# Binding a Lactococcus nucleotidyltransferase domain

The most distinctive residue of this site has no side chain: a glycine in a loop, just ahead of a helix bearing isoleucine and leucine. It belongs to our target, a polymerase beta nucleotidyltransferase domain-containing protein from Lactococcus.

Target sequence: MTVLTVGEIKEKIKPIIEKYGLKEVYLFGSYARGEADENSDVDLAFDYESSMIRGILGQIKLKTELESVLSLPVDLLTLDRVYENGRLENRLVKSFERDRVELVAR

Starting minibinder, 74 residues: SREERKRKIKKFLRKVLKDPLMQYDLKVIKRAKVPDSEKFEKIVLALRALNGYYYTEEEIDELASEILNLLKNQ

Computed backbone of the complex, before any changes:
Amino acid sequence: MTVLTVGEIKEKIKPIIEKYGLKEVYLFGSYARGEADENSDVDLAFDYESSMIRGILGQIKLKTELESVLSLPVDLLTLDRVYENGRLENRLVKSFERDRVELVAR
Amino acid sequence: SREERKRKIKKFLRKVLKDPLMQYDLKVIKRAKVPDSEKFEKIVLALRALNGYYYTEEEIDELASEILNLLKNQ
């Protein structure tokens, strides 16, 4: 498996961002920290409310398309799920906010 | 045990029915003009994505059948 740079991830997912009207997409986890290896998933979070994605089935379709263009496993969460899972003192929320990289240009 | 399994499935059902994303899918599935077998498969897929690793195939199938029944009785 190939490890992608942040720039490569941005470029590869650009058509999907446009197709589904994704207004906010963040990279986090090992890829965002520059610590990814051949076994790492690409960790992505997106803003569900502002997107065209609806339902769990829509999110699965988005995840599948992202995996296709990246040729890597993707772990896809909504922003609401990141914060719901994290709570204020949870390490997930703190590390997400520290590490996240915005992938939508403007 | 059978009693523990029933409690486990009931807890999962309550969680599923509260999930806003799942609620959207279930509304669409309810209204779709497709065979019940296709509705069942979509429910299974969504349940696995939600928390499928904690549940066996049999548990997921059982819950999907129950959800399909609920949709048909509304």

Every structure and binding outcome here is computed rather than measured. The binder's second helix lies against the target's Gly55 and its neighbours, while its third meets the target's Ile56, Leu57 and Ile60. Each round tests one mutation against the running best, initially the starting design.

## The binder's helices

Round 1. In the model, does changing lysine 11 to arginine tighten or loosen the complex?

Prediction: Neither; the complex is about as tight. This first-helix position keeps its positive charge, and neither side chain makes steady contact with the target.

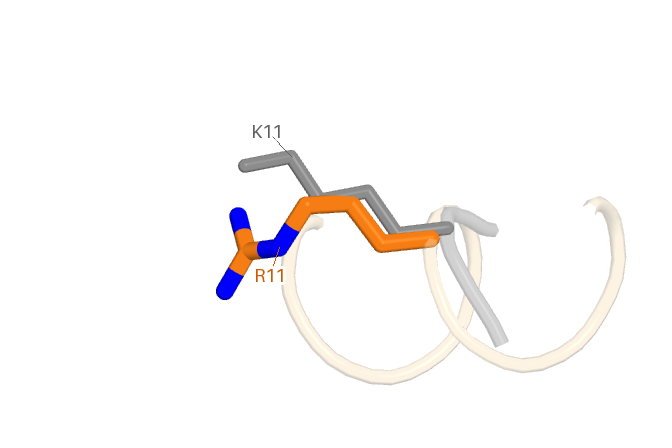
Lysine 11 to arginine, with no target residue near enough to draw; close-ups show old side chains in gray, new ones in orange and target residues in blue. Throughout, dashed lines are the polar contacts of just the one model drawn; the discussion ignores those that don't recur across predictions.

Round 2. How does changing leucine 21 to alanine affect binding?

Prediction: Binding is essentially unaltered. From the second helix, alanine touches the target's Tyr48, Gly55 and Ile56 just as leucine does, although the binder's Leu50 loses touch with Ile56. Leucine's extra carbons apparently contribute little.

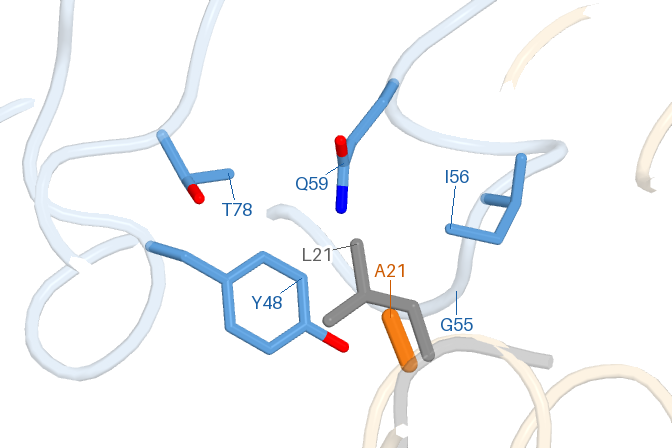
Leucine 21 to alanine, beside the target's Tyr48, Gly55 and Ile56.

## Around the target's Gly55 and Leu57

Round 3. If we change lysine 42 to leucine, should we expect improvement?

Prediction: No, expect a decline. Both side chains rest against the target's Leu57 from the third helix, so the contacts offer no explanation. Lysine may suit the spot because its carbon chain can touch leucine while its charged tip stays in water.

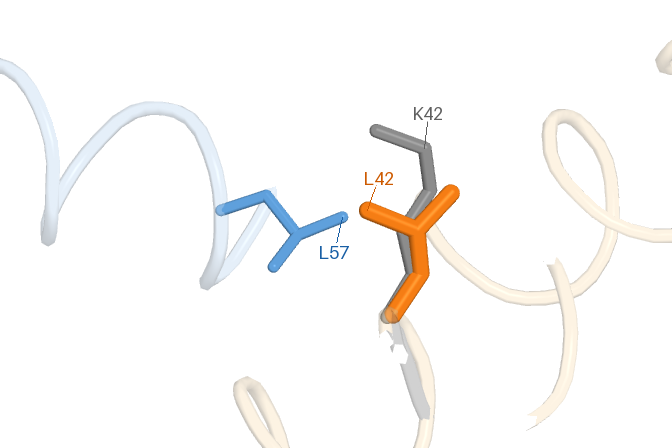
Lysine 42 to leucine, beside the target's Leu57.

Round 4. Does changing aspartate 25 to asparagine weaken the binder's hold?

Prediction: Yes, severely, and no reliable bound arrangement emerges. The second helix's Asp25 sits against the target's Gly55, Ile56 and Leu57, hydrogen bonding to the backbone of the latter two. Backbone NH groups at the start of a helix welcome negative charge, which may be why a neutral residue of similar shape cannot substitute.

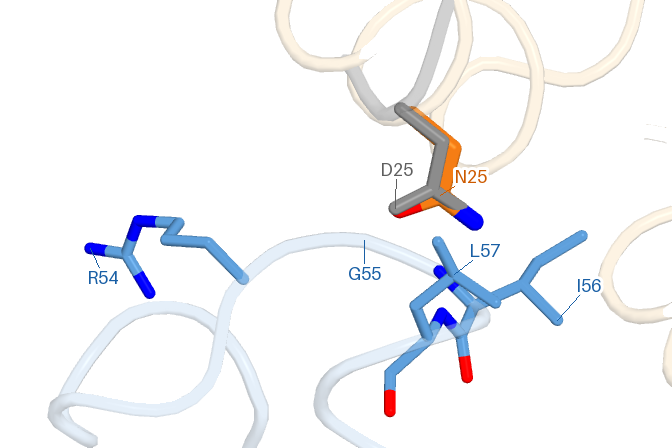
Aspartate 25 to asparagine, overlaid on the earlier pose beside the target's Gly55, Ile56 and Leu57.

Round 5. Does changing tyrosine 24 to glutamine tighten or loosen the modelled complex?

Prediction: It loosens it greatly, leaving the binder's placement uncertain. Tyr24, in the second helix, lies on the target's Arg54 and Gly55. Glycine leaves its backbone exposed, and a flat ring probably covers it better than a flexible polar chain can.

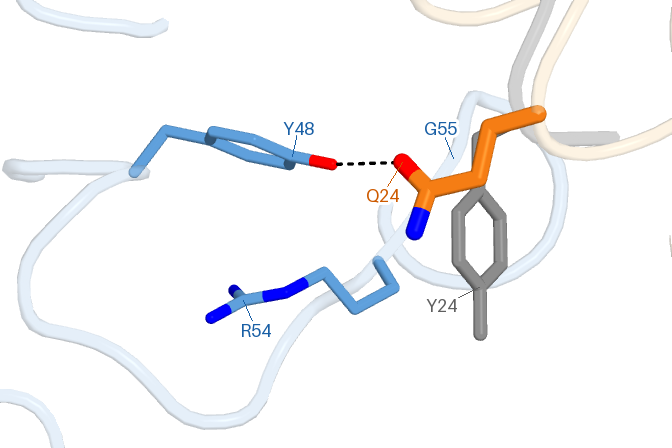
Tyrosine 24 to glutamine, near the target's Tyr48, Arg54 and Gly55.

Round 6. What is the effect of changing lysine 42 to tyrosine?

Prediction: Binding suffers badly. Tyrosine still touches the target's Leu57, so lost contact is not the cause. Together with round 3, this suggests that bulky, largely hydrophobic replacements suit the position poorly.

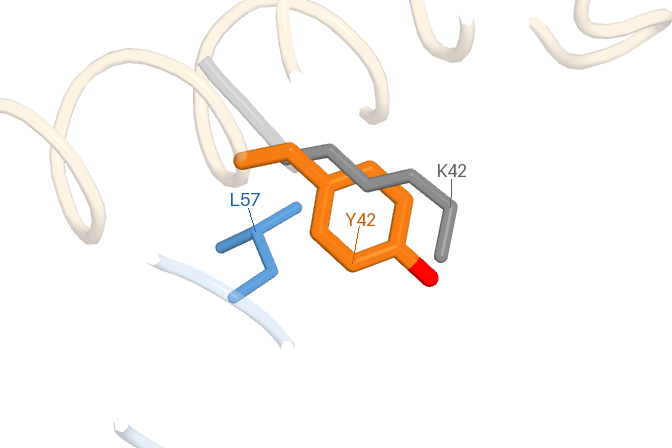
Lysine 42 to tyrosine, beside the target's Leu57.

Round 7. Should we expect a better binder from changing tyrosine 24 to arginine?

Prediction: No, expect a steep decline, with no dependable placement on the target. Like glutamine, arginine removes the aromatic ring that covers the target's Arg54 and Gly55. It may also be repelled by Arg54.

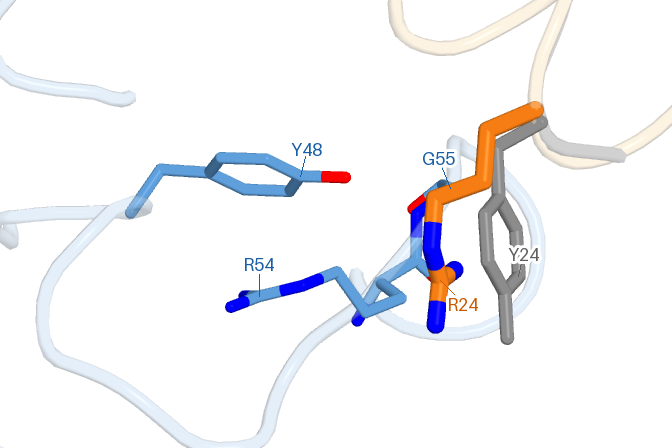
Tyrosine 24 to arginine, overlaid on the earlier pose near the target's Tyr48, Arg54 and Gly55.

## From the target's Tyr48 to Ile60

Round 8. Does changing leucine 21 to methionine reduce the binder's grip?

Prediction: No, the grip becomes firmer. Methionine keeps leucine's contacts with the target's Tyr48, Gly55 and Ile56 and extends to Gln59, while the binder's Ala46 gains contact with Leu57. Since shortening this side chain matters little, the benefit plausibly comes from reaching new surface. The Met21 design becomes the running best.

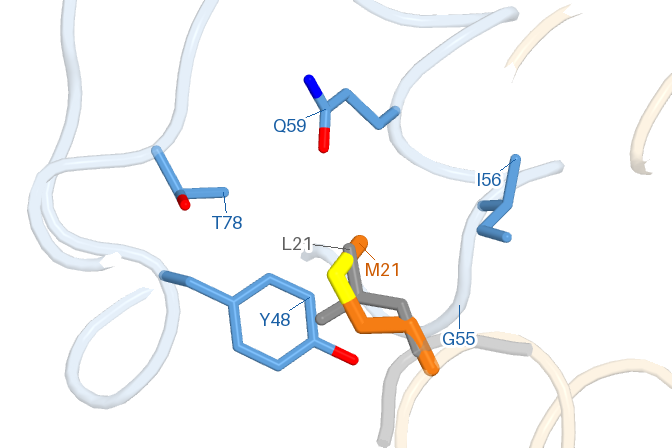
Leucine 21 to methionine, among the target's Tyr48, Gly55, Ile56 and Gln59.

Round 9. Is the modelled complex tighter or looser after changing isoleucine 29 to valine?

Prediction: Neither, to any meaningful degree. Ile29, in the second helix, only grazes the target's Leu57, and the shorter valine makes no steady contact. So marginal a touch seems dispensable.

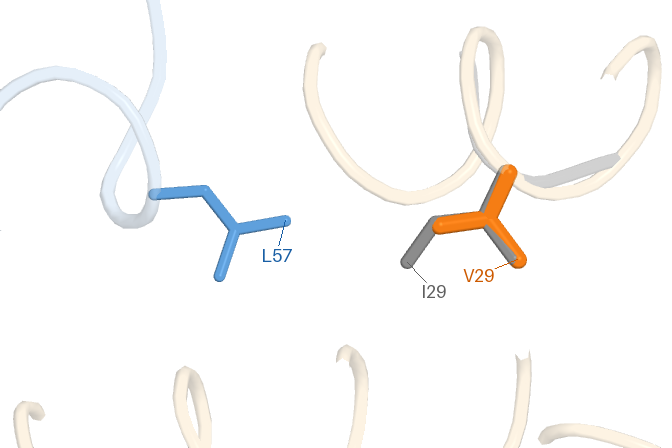
Isoleucine 29 to valine, near the target's Leu57.

Round 10. How does binding respond to changing alanine 46 to leucine?

Prediction: Very unfavourably. Leucine meets the target's Ile56 and Leu57 from the third helix, as alanine does, but other contacts disappear: the binder's Met21 with Gln59, Asp25 with Ile56, and Lys42 with Leu57. The larger side chain probably wedges the surfaces apart.

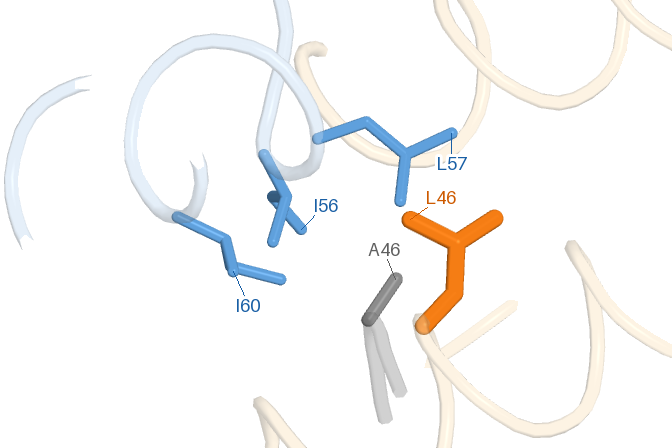
Alanine 46 to leucine, facing the target's Ile56, Leu57 and Ile60.

Round 11. If we change leucine 45 to methionine, should the binder improve?

Prediction: No, expect no meaningful change. Either residue lies against the target's Leu57 and Ile60 from the third helix, and this greasy patch appears content with either hydrophobic shape. The running best keeps leucine.

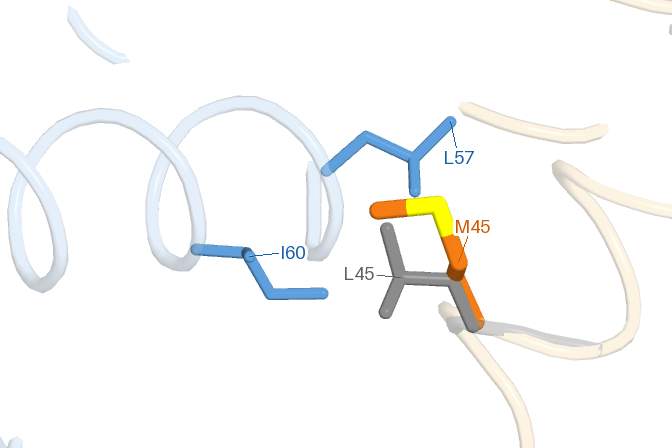
Leucine 45 to methionine, against the target's Leu57 and Ile60.

## The target's Thr78 and Arg81, and the interface margins

Round 12. Does changing methionine 21 to tyrosine weaken the hold on the target?

Prediction: No, the hold strengthens. Tyrosine retains the target's Tyr48, Gly55 and Ile56, gives up Gln59, and reaches Arg81 and the strand residue Thr78, hydrogen bonding to the threonine. The binder's Leu50 slips off Ile56. A ring with a polar tip seems well matched to this partly greasy, partly polar surface, and the Tyr21 design becomes the running best.

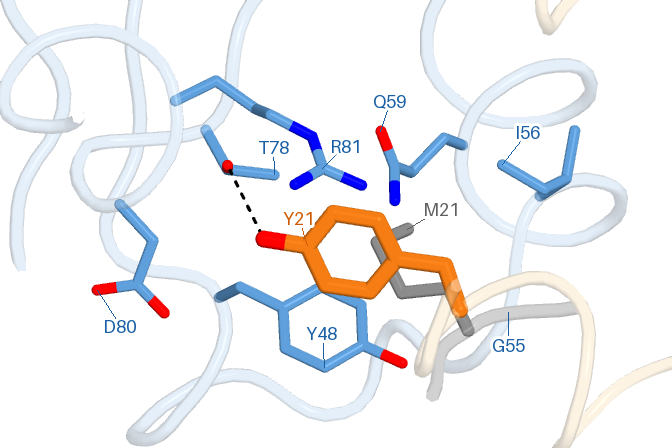
Methionine 21 to tyrosine, among the target's Tyr48, Ile56, Gln59, Thr78 and Arg81.

Round 13. Does changing valine 16 to asparagine tighten or loosen the modelled complex?

Prediction: Neither; it stays much the same. This first-helix position has no steady target contact with either residue. The binder's Met22 loses its contact with the target's Ile56, at no evident cost.

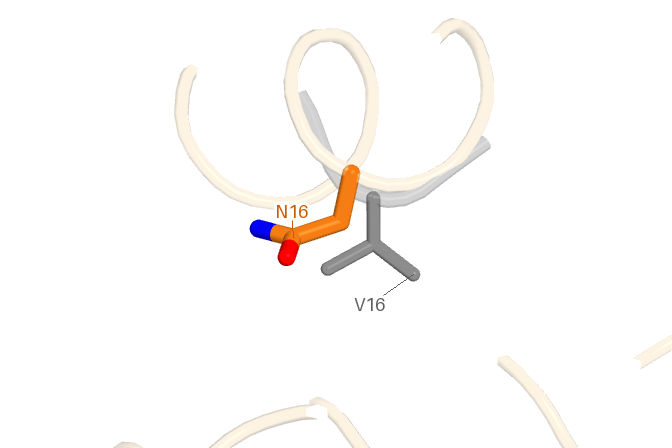
Valine 16 to asparagine, with no target residue near enough to draw.

Round 14. What does changing alanine 49 to phenylalanine do to binding?

Prediction: It leaves binding about level. From the third helix, alanine touches only the target's Ile60, whereas phenylalanine also reaches Ile56, Gln59 and Lys63. The binder's Leu50 regains Ile56, but Met22 loses Ile56 and Ala46 loses Leu57. Gains and losses may cancel, and the running best keeps alanine.

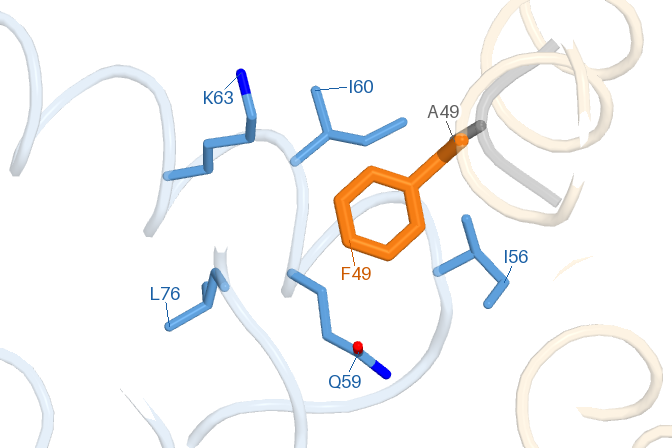
Alanine 49 to phenylalanine, near the target's Ile56, Gln59, Ile60 and Lys63.

Round 15. Should we expect improvement from changing aspartate 19 to isoleucine?

Prediction: No, expect a large decline. Asp19, in the loop before the second helix, forms a salt bridge with the target's Arg81, while isoleucine finds no steady partner. The binder's Tyr21 also stops packing against Thr78, though Leu50 regains Ile56. The charge pair probably both attracts the target and helps seat the nearby tyrosine.

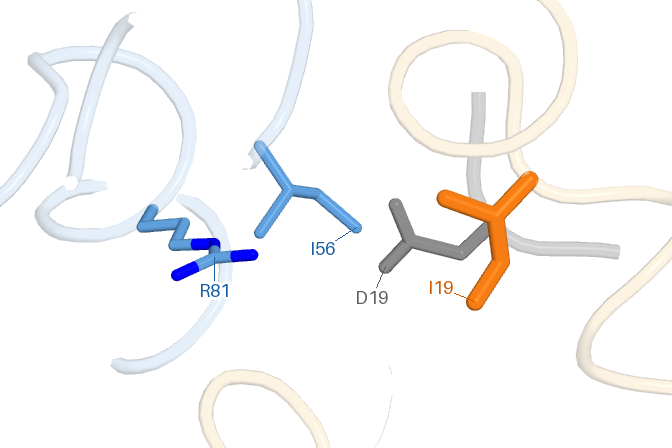
Aspartate 19 to isoleucine, near the target's Ile56 and Arg81.

Round 16. Does changing lysine 42 to asparagine reduce the binder's hold?

Prediction: No, the hold is largely unaffected. Asparagine touches the target's Leu57 as lysine does, while the binder's Met22 loses Ile56. Positive charge and length therefore seem optional. Set beside leucine and tyrosine, this suggests a preference for a polar, non-aromatic residue.

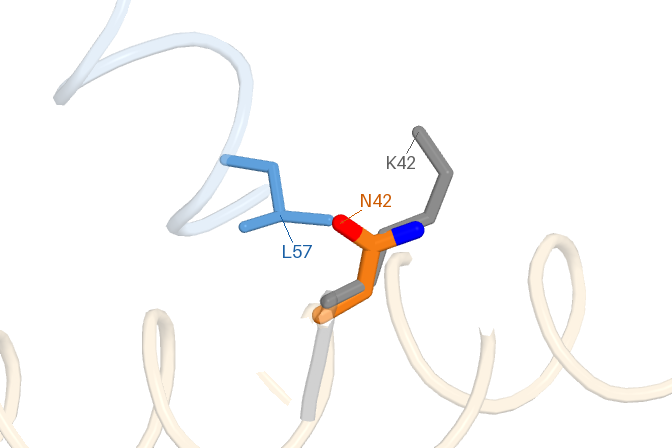
Lysine 42 to asparagine, beside the target's Leu57.

Round 17. In the model, does changing tyrosine 21 to histidine tighten or loosen the complex?

Prediction: Neither; the two are comparable. Histidine contacts the same target residues, Tyr48, Gly55, Ile56, Thr78 and Arg81, but hydrogen bonds to Gln59 and Arg81 in place of Thr78. A polar ring seems to matter more than any particular hydrogen bond partner. Tyrosine stays in the running best.

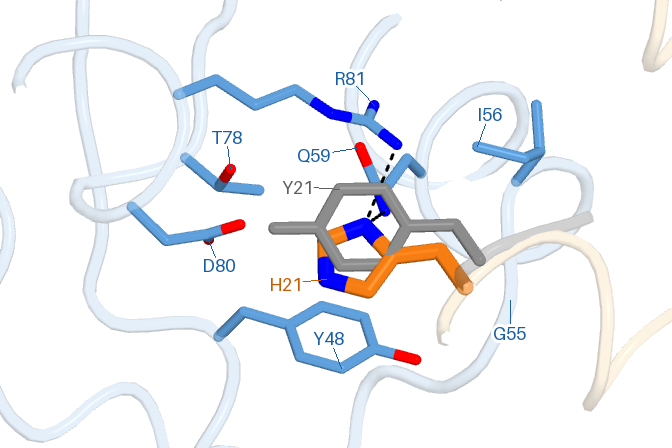
Tyrosine 21 to histidine, among the target's Tyr48, Gln59, Thr78 and Arg81.

Round 18. What is the effect on binding of changing aspartate 25 to histidine?

Prediction: Strongly unfavourable, and the model cannot place the binder with confidence. Histidine is bulkier than aspartate and, like asparagine, lacks the negative charge that probably suits the backbone of the target's Ile56 and Leu57.

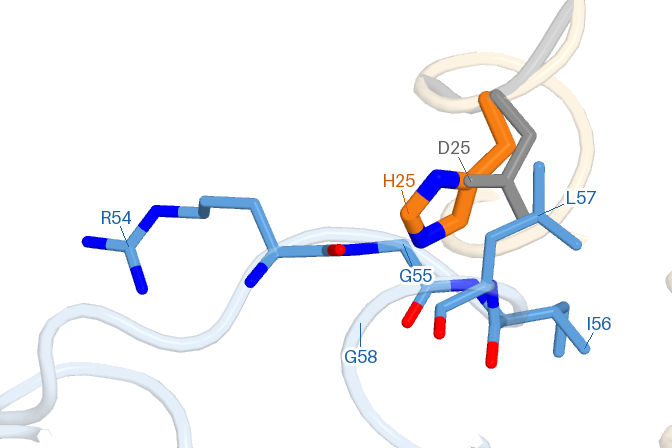
Aspartate 25 to histidine, overlaid on the earlier pose beside the target's Gly55, Ile56 and Leu57.

## The whole interface

The best design overall comes from round 12 and differs from the start only by leucine 21 to tyrosine, reached by way of methionine. It is predicted to bind far better than the starting design, with a confidently modelled interface.

Final sequence: SREERKRKIKKFLRKVLKDPYMQYDLKVIKRAKVPDSEKFEKIVLALRALNGYYYTEEEIDELASEILNLLKNQ

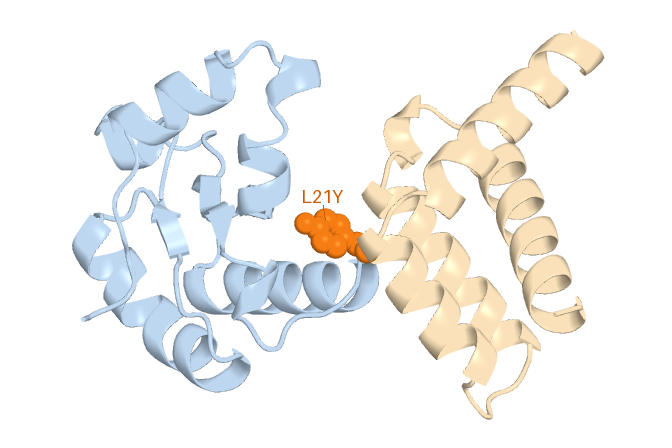
The final complex, with the target in pale blue, the binder in pale orange and the altered side chain, Tyr21, as orange spheres.

What does this target want from a binder? The predictions favour aspartate at binder position 25 against the backbone of the target's Ile56 and Leu57, tyrosine at 24 over Arg54 and Gly55, and aspartate at 19 paired with Arg81. At 21 they favour a ring that can hydrogen bond, tyrosine or histidine, reaching from Tyr48 to Thr78 and Arg81.

Facing the target's hydrophobic helix, they favour a small residue at 46, leucine or methionine at 45, and lysine or asparagine at 42, while 49 accepts either alanine or phenylalanine. They argue against removing either aspartate's charge, replacing Tyr24 with a flexible polar chain, crowding position 46, or putting a bulky hydrophobic residue at 42.